How does a nanobody grip a surface where greasy side chains sit among acids, amides and exposed backbone? On this Roadblock/LAMTOR2 domain-containing protein from Nitrososphaerota, it must cover the nonpolar patches while giving polar groups partners to replace the water they lose. All structures and binding outcomes here are computed predictions, not measurements.

Target sequence: MSSQISLTSVSHACDTLLANQSIRSICIIDPLGNLIFEKNQKNKIFPLTDKNSQSLFIQSVLDVALKKDFDEQIGLLKYNVSYRDKMNFITIPIFGFVVLISVDPHENCELIANTAIKIYEIIFKNFSHSDS

Starting nanobody: QVQLVESGGGVVQPGRSLRLSCAASGFIFSLHYMGWYRQAPGKQRELVASIFSQDGSTNYADSVKGRFTISRDNSKNTMYLQMNSLKPEDTAVYYCAKNYSSTGELRPRSWGQGTQVTVSS

Computed backbone of the complex, before any changes:
């Protein structure tokens, strides 16, 4: 599997998802917890400082890694949701990367997560074919 | 624990060349934007050049176009800045940075310690 990623394709996928006004931001995080790319909703800001967001990114990667220890026994981890008073976070592991989506509270995170998975799986699958 | 270590700075006469290096660790180098920034005394830190490590695509400040060349070696996790035809105006502390793209804008997230470049007769 190629470690390459098309940031143009990722950016287009972010635009598609951001048509949903309830989504505040989308972050693409490398396997070591470092932010590669983010796209924010028009007129919305990510509420965490760079220091606190870096901690969140590292925690998201580690949480996914720990939970995937059980993939053999109970199947592949699809996504996590953290429901919070001020916003929700959807964490999606895809081919070693993490897609982290922040969403306004009281929104349908399952629908958003499933839509995002469909879009990003196609993008990452195409990277593997383009290398062969 | 991103680490960025600059080297290659020094004192040179106008018209001479220097090559800066930035050794990187703590992130997946090939997946990130990298940049060289500089800060002259009393000035704001400014972008000099940027590169996307995966495909090698570059962007340059107008003041250095045609004189400076950014490059990288993904096998060594190292970014370079070849600085030709140096001018006194190029005198600054040069910083290596790991950038990310935020809604179409490159933003620095991690910095090296800096290396001094002085161009004087």
């Amino acid at each position: 599997m190629s470690s390459q990623i098309s940031l143009t394709s990722v950016s287009h996928a972010c635009d598609t998802l951001l048509a949903n006004q309830s989504i505040r931001s989308i972050c693409i995080i490398d396997p070591l917890g470092n932010l590669i790319f983010e796209k924010n909703q028009k007129n919305k800001i990510f509420p965490l400082t760079d220091k606190n967001s870096q901690s969140l990114f590292i925690q998201s990667v580690l949480d996914v890694a720990l939970k995937k220890d059980f993939d053999e026994q109970i199947g592949l981890l699809k996504y996590n949701v953290s429901y919070r008073d001020k916003m929700n976070f959807i964490t999606i592991p895809i081919f070693g990367f993490v897609v982290l989506i922040s969403v306004d509270p009281h929104e349908n995170c399952e629908l958003i997560a499933n839509t995002a998975i469909k879009i990003y799986e196609i993008i990452f699958k195409n990277f593997s074919h383009s290398d062969s | 624990q991103v680490q960025l270590v600059e080297s290659g700075g020094g004192v040179v006469q106008p018209g001479r060349s220097l090559r800066l290096s930035c050794a990187a660790s703590g992130f997946i180098f090939s997946l990130h934007y990298m940049g060289w920034y500089r800060q002259a005394p009393g000035k704001q830190r400014e972008l000099v050049a940027s590169i996307f490590s995966q495909d090698g695509s570059t962007n340059y400040a107008d003041s250095v176009k045609g004189r400076f060349t950014i490059s990288r070696d993904n096998s060594k996790n190292t970014m370079y800045l070849q600085m030709n035809s140096l001018k006194p105006e190029d005198t600054a502390v040069y910083y290596c940075a790991k950038n990310y793209s935020s809604t179409g804008e490159l933003r620095p997230r991690s910095w090296g310690q800096g290396t001094q470049v002085t161009v004087s007769s």

Numbering runs sequentially along each chain, without an antibody scheme. Each mutant is built on, and compared with, the best design so far, called the template.

## Positions 32 and 101

What happens with tryptophan in place of the binder's His32 and isoleucine in place of Ser101? The mutant is predicted to bind more weakly. In CDR1, His32 hydrogen-bonds to target Asp30 and rests against Asn34 and Ile36, while Ser101 in CDR3 pairs with the target's backbone. The mutant has no reliable pose, and this pair alone cannot show which change is responsible.

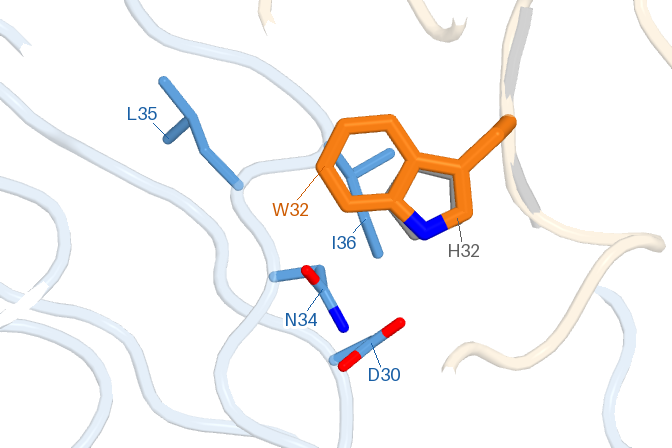
Tryptophan in place of His32, overlaid on the template pose near target Asp30, Asn34 and Ile36, with the old side chain gray, the new one orange and the target blue. Each close-up shows one of several predicted models, with close polar atoms joined by dashes; the text follows the consensus of the predictions, so the two can differ.

## Positions 54 and 109

How about alanine in place of the binder's Gln54 and lysine in place of Arg109? Predicted binding weakens, and the pose becomes uncertain. Gln54 in CDR2 hydrogen-bonds to the backbone of target Ile5. Arg109 in CDR3 forms a salt bridge with target Asp50 and hydrogen-bonds to the target's Ser53 and Gln54. Alanine lacks the amide, and lysine keeps the charge with fewer donors, so either could matter.

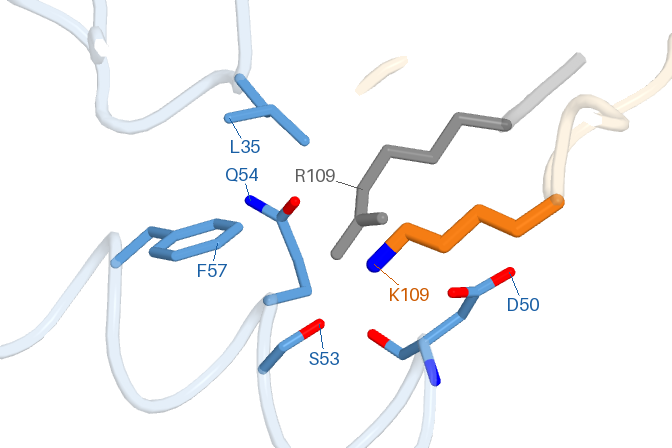
Lysine in place of Arg109, overlaid near target Asp50, Ser53 and Gln54.

## Positions 98 and 109

Does CDR3 benefit from threonine in place of Lys98 and methionine in place of Arg109? No, it is predicted to bind more weakly. The original residues touch target Asn34 and Leu35, respectively, but the mutant finds no clear placement. Both positive charges go, and methionine cannot reproduce arginine's polar bonds.

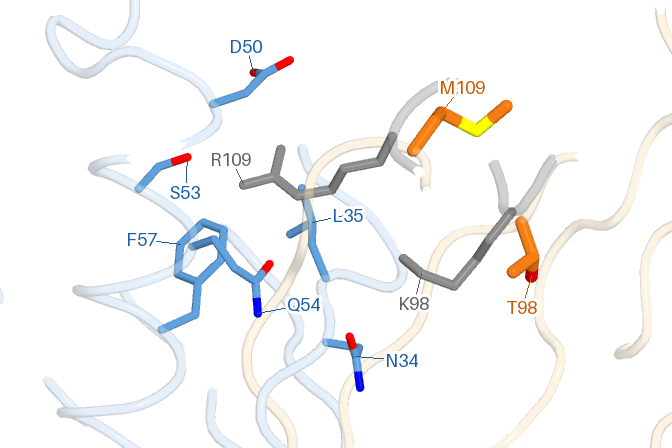
Threonine and methionine in place of Lys98 and Arg109, overlaid near target Asn34, Leu35 and Asp50.

## Positions 54 and 110

What of glycine in place of the binder's Gln54, with tyrosine in place of Ser110? Modelled binding is weaker, with no dependable pose. Glycine removes the side chain that reaches target Gln4 and Ile5, and may loosen CDR2. Ser110 in CDR3 has no consistent target contact, though added bulk there could also contribute.

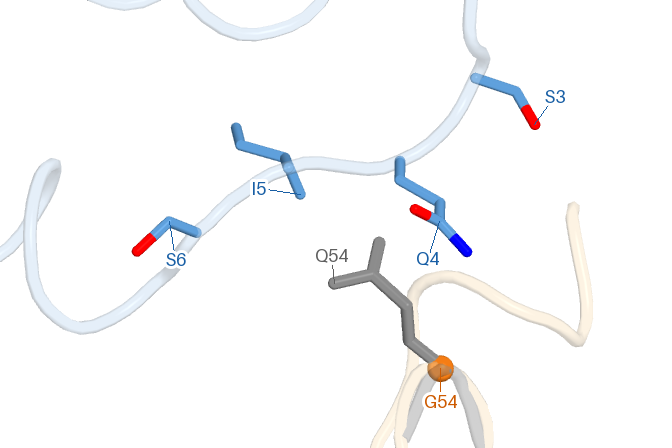
Glycine in place of binder Gln54, overlaid near target Gln4 and Ile5.

## Another pairing at 98 and 109

Suppose threonine in place of Lys98 comes with serine in place of Arg109? This mutant is also predicted to bind more weakly, and its placement is unresolved. Serine can hydrogen-bond but is probably too short to reach arginine's partners on the target helix. The change at 98 again shares the suspicion.

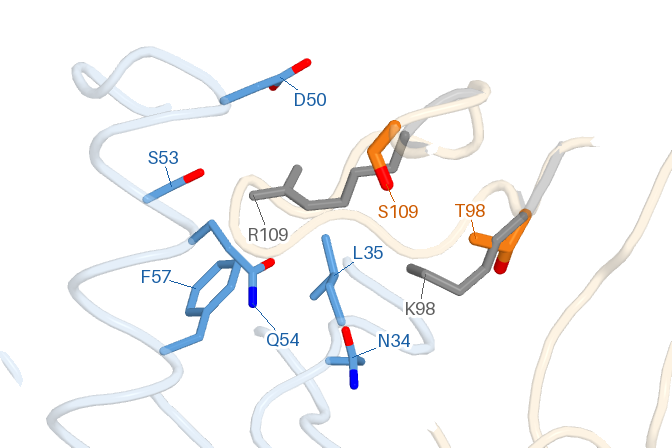
Threonine and serine in place of Lys98 and Arg109, overlaid near target Asn34, Asp50 and Ser53.

## Position 103

What does asparagine in place of Thr103 do in CDR3? The mutant is predicted to bind more tightly and becomes the template. Both residues pair backbone to backbone with target Glu38 and hydrogen-bond to the backbone of Asn40, so the contacts do not explain the gain.

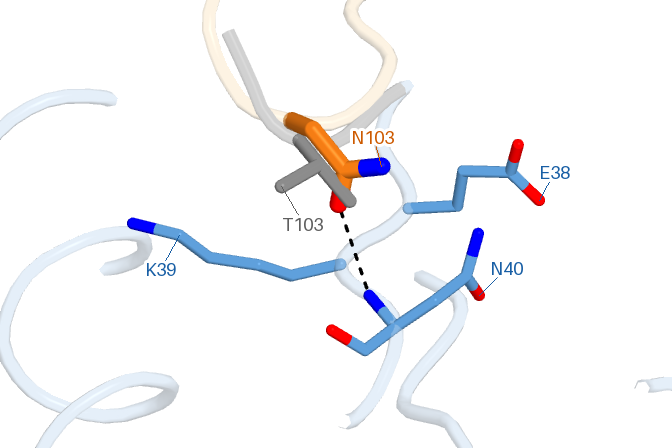
Asparagine in place of Thr103, beside target Glu38, Lys39 and Asn40.

## Position 27

Can CDR1 take glutamine in place of Phe27? The prediction is that it binds far more weakly. The ring lies against target Asn34, and without it no convincing pose emerges. A flexible amide may be a poor substitute for a flat face that could also brace the loop.

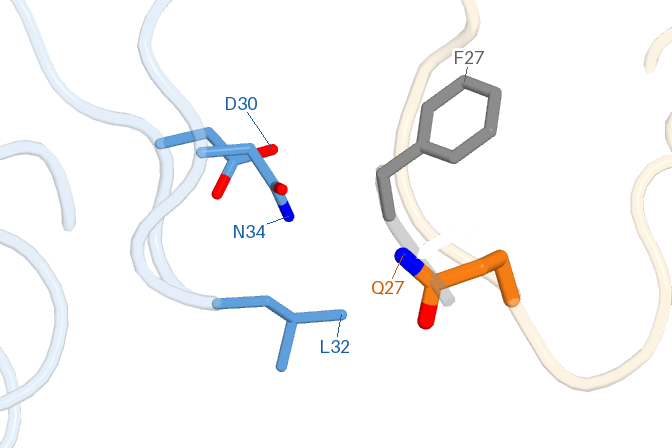
Glutamine in place of Phe27, overlaid near target Asp30, Leu32 and Asn34.

## Position 101

How does isoleucine in place of Ser101 fare alone? It is predicted to bind more tightly, and joins Asn103 in the template. The backbone bonds to target Ile36 and Glu38 persist, as does contact with Phe37. Isoleucine favors extended strands and plausibly suits that ring better. This points to tryptophan as the first mutant's problem, although the template has since changed.

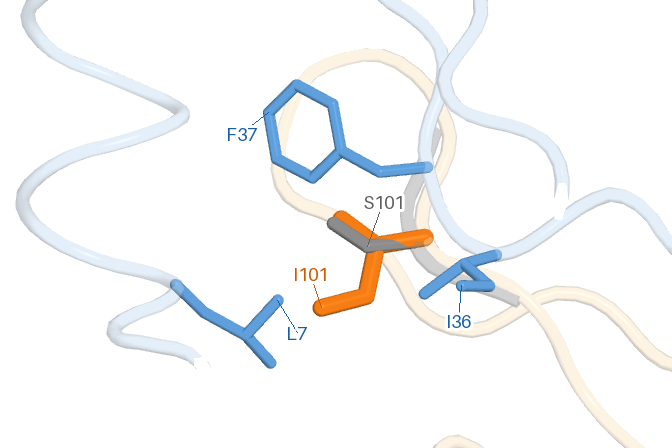
Isoleucine in place of Ser101, beside target Leu7, Ile36 and Phe37.

## Positions 27 and 52

What follows from arginine in place of Phe27 and leucine in place of Phe52? Computed binding is far weaker, with no trustworthy pose. The binder gives up aromatic rings that meet target Asn34 from CDR1 and Leu7 from CDR2, and their separate costs are unknown.

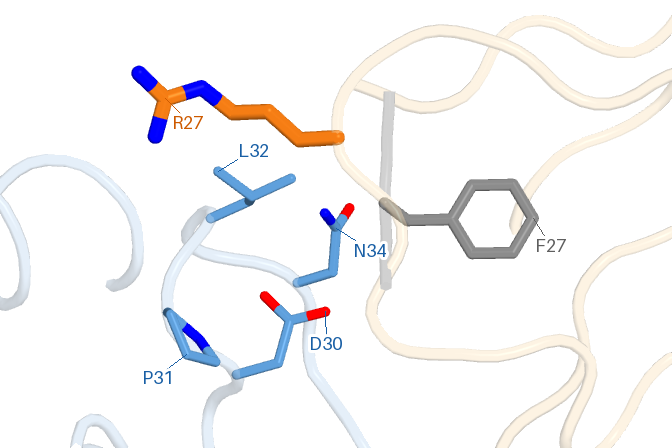
Arginine in place of Phe27, overlaid near target Asp30, Leu32 and Asn34.

## A small residue at 27

Would serine in place of Phe27 serve? This mutant is predicted to bind far more weakly and cannot be placed with confidence. Serine offers target Asn34 little surface. Since the longer glutamine also falls short, the missing ring is a likely common cause.

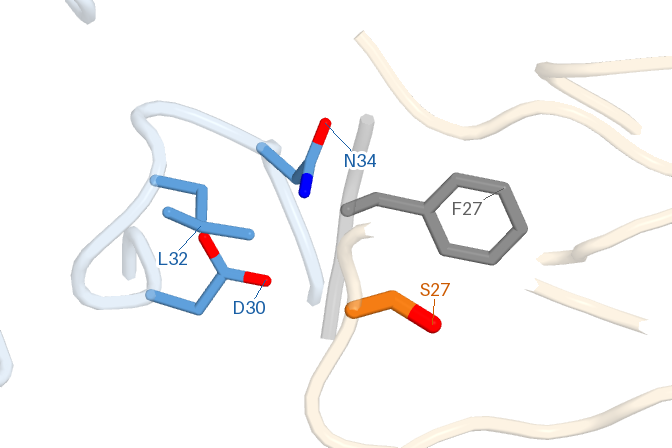
Serine in place of Phe27, near target Asp30, Leu32 and Asn34.

## Position 54

And valine in place of the binder's Gln54? Expected binding is much weaker. Valine still touches target Gln4, but the hydrogen bond to the Ile5 backbone disappears. That suggests the amide matters, consistent with the alanine and glycine mutants.

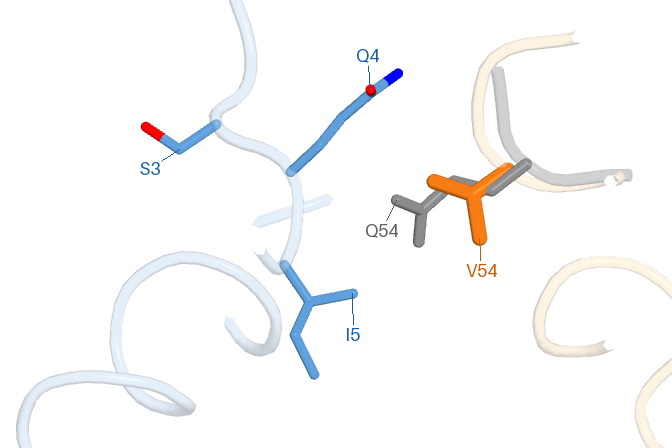
Valine in place of binder Gln54, beside target Ser3, Gln4 and Ile5.

## Positions 33 and 53

What comes of valine in place of the binder's Tyr33 and isoleucine in place of its Ser53? The pair is predicted to bind far more tightly, and both changes enter the template. In CDR1, tyrosine sits against target Leu7, which valine only grazes. In CDR2, neither residue at 53 keeps steady contact with the target. The contacts leave the gain unexplained, and neither change can claim it alone.

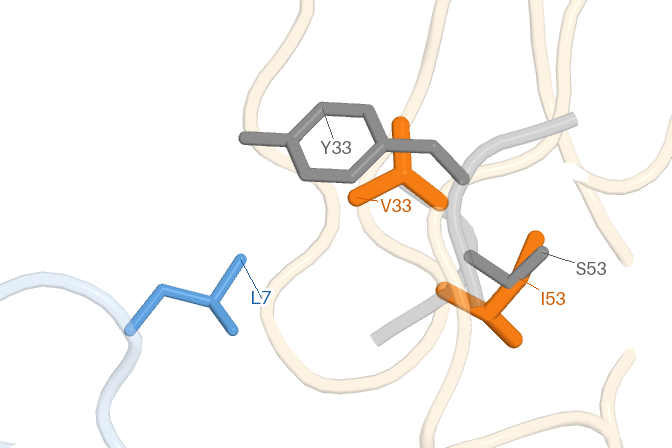
Valine and isoleucine in place of binder Tyr33 and Ser53, with target Leu7.

## Position 102

Does proline in place of Ser102 suit CDR3? The mutant is predicted to bind much more weakly, and its pose is uncertain. Serine touches and hydrogen-bonds to target Glu38. Proline has neither a hydroxyl nor a backbone NH, and may distort the strand pairing on either side.

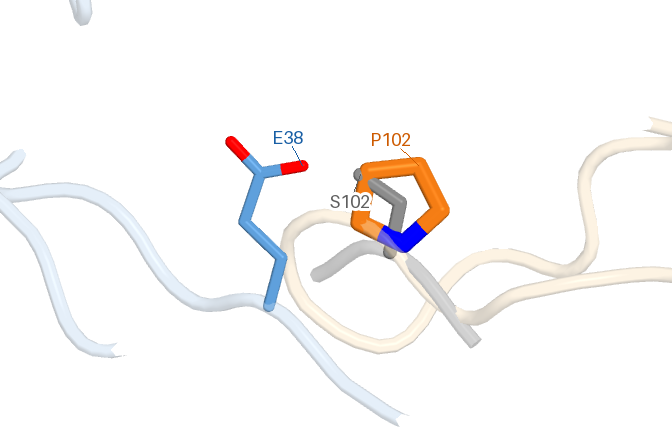
Proline in place of Ser102, overlaid near target Glu38.

## Position 33

What about asparagine in place of the binder's Val33? Predicted binding is far weaker. Both only brush target Leu7, but binder Ile28 now loses its backbone hydrogen bond and packing with target Asp30, and binder Leu31 leaves target Ile36. Asparagine may therefore act indirectly, by disturbing CDR1.

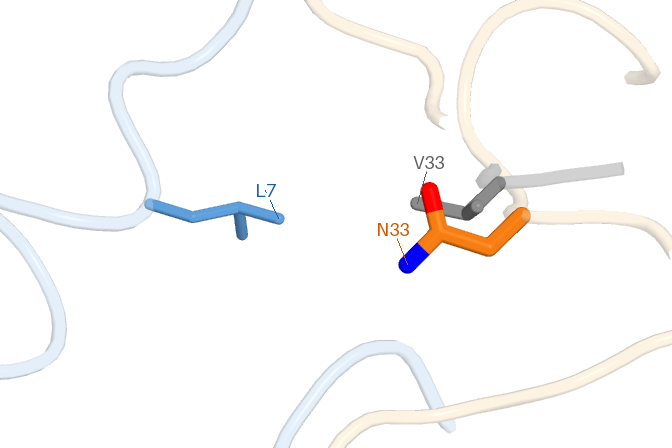
Asparagine in place of Val33, near target Leu7.

## A charge at 27

How does arginine in place of Phe27 behave by itself? It is predicted to bind more weakly. Arginine finds no lasting partner, and the pose shifts. Binder Phe29 moves onto target Asp30, Pro31 and Leu32, while binder Gly26 and Ile28 lose their backbone bonds to target Asn34 and Asp30. The new packing apparently does not compensate.

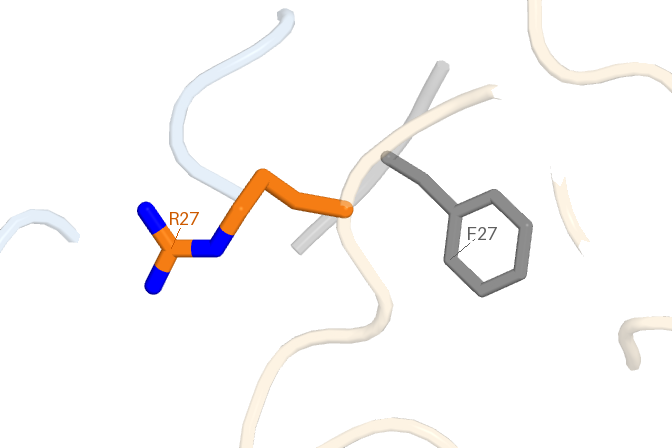
Arginine in place of Phe27, with the template laid onto the new pose.

## What the target wants

The best design carries Val33, Ile53, Ile101 and Asn103, and is predicted to bind far more tightly than the start.

Its sequence: QVQLVESGGGVVQPGRSLRLSCAASGFIFSLHVMGWYRQAPGKQRELVASIFIQDGSTNYADSVKGRFTISRDNSKNTMYLQMNSLKPEDTAVYYCAKNYISNGELRPRSWGQGTQVTVSS

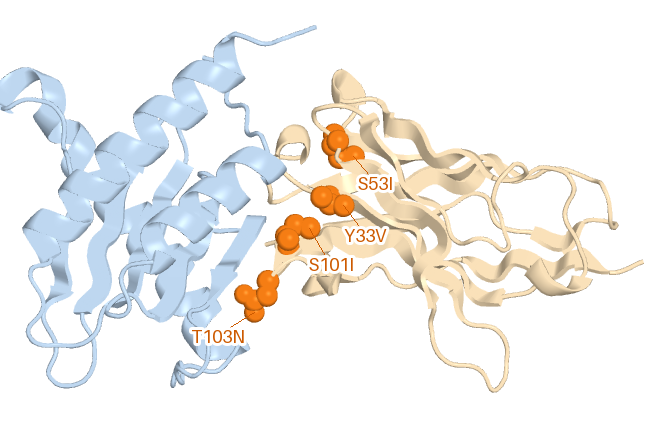
The final complex, with the target pale blue, the binder pale orange and the changed side chains as orange spheres.

The predictions favor a CDR3 that pairs with the target strand around Ile36 to Glu38, with Tyr100 lying against it, nonpolar isoleucine at 101, serine rather than proline at 102, and asparagine at 103. Binder Lys98 and Arg109 seem worth keeping, though neither is changed alone and the final model lacks the salt bridge to target Asp50.

In CDR1, they favor an aromatic ring at 27, nonpolar Ile28 and Leu31, and His32 bonded to target Asp30. Valine at 33 does well together with isoleucine at 53. In CDR2, Phe52 covers target Leu7, and position 54 appears to need an amide that reaches the target's backbone. The models disfavor polar or charged replacements at 27, asparagine at 33, valine at 54 and, less certainly, tryptophan at 32.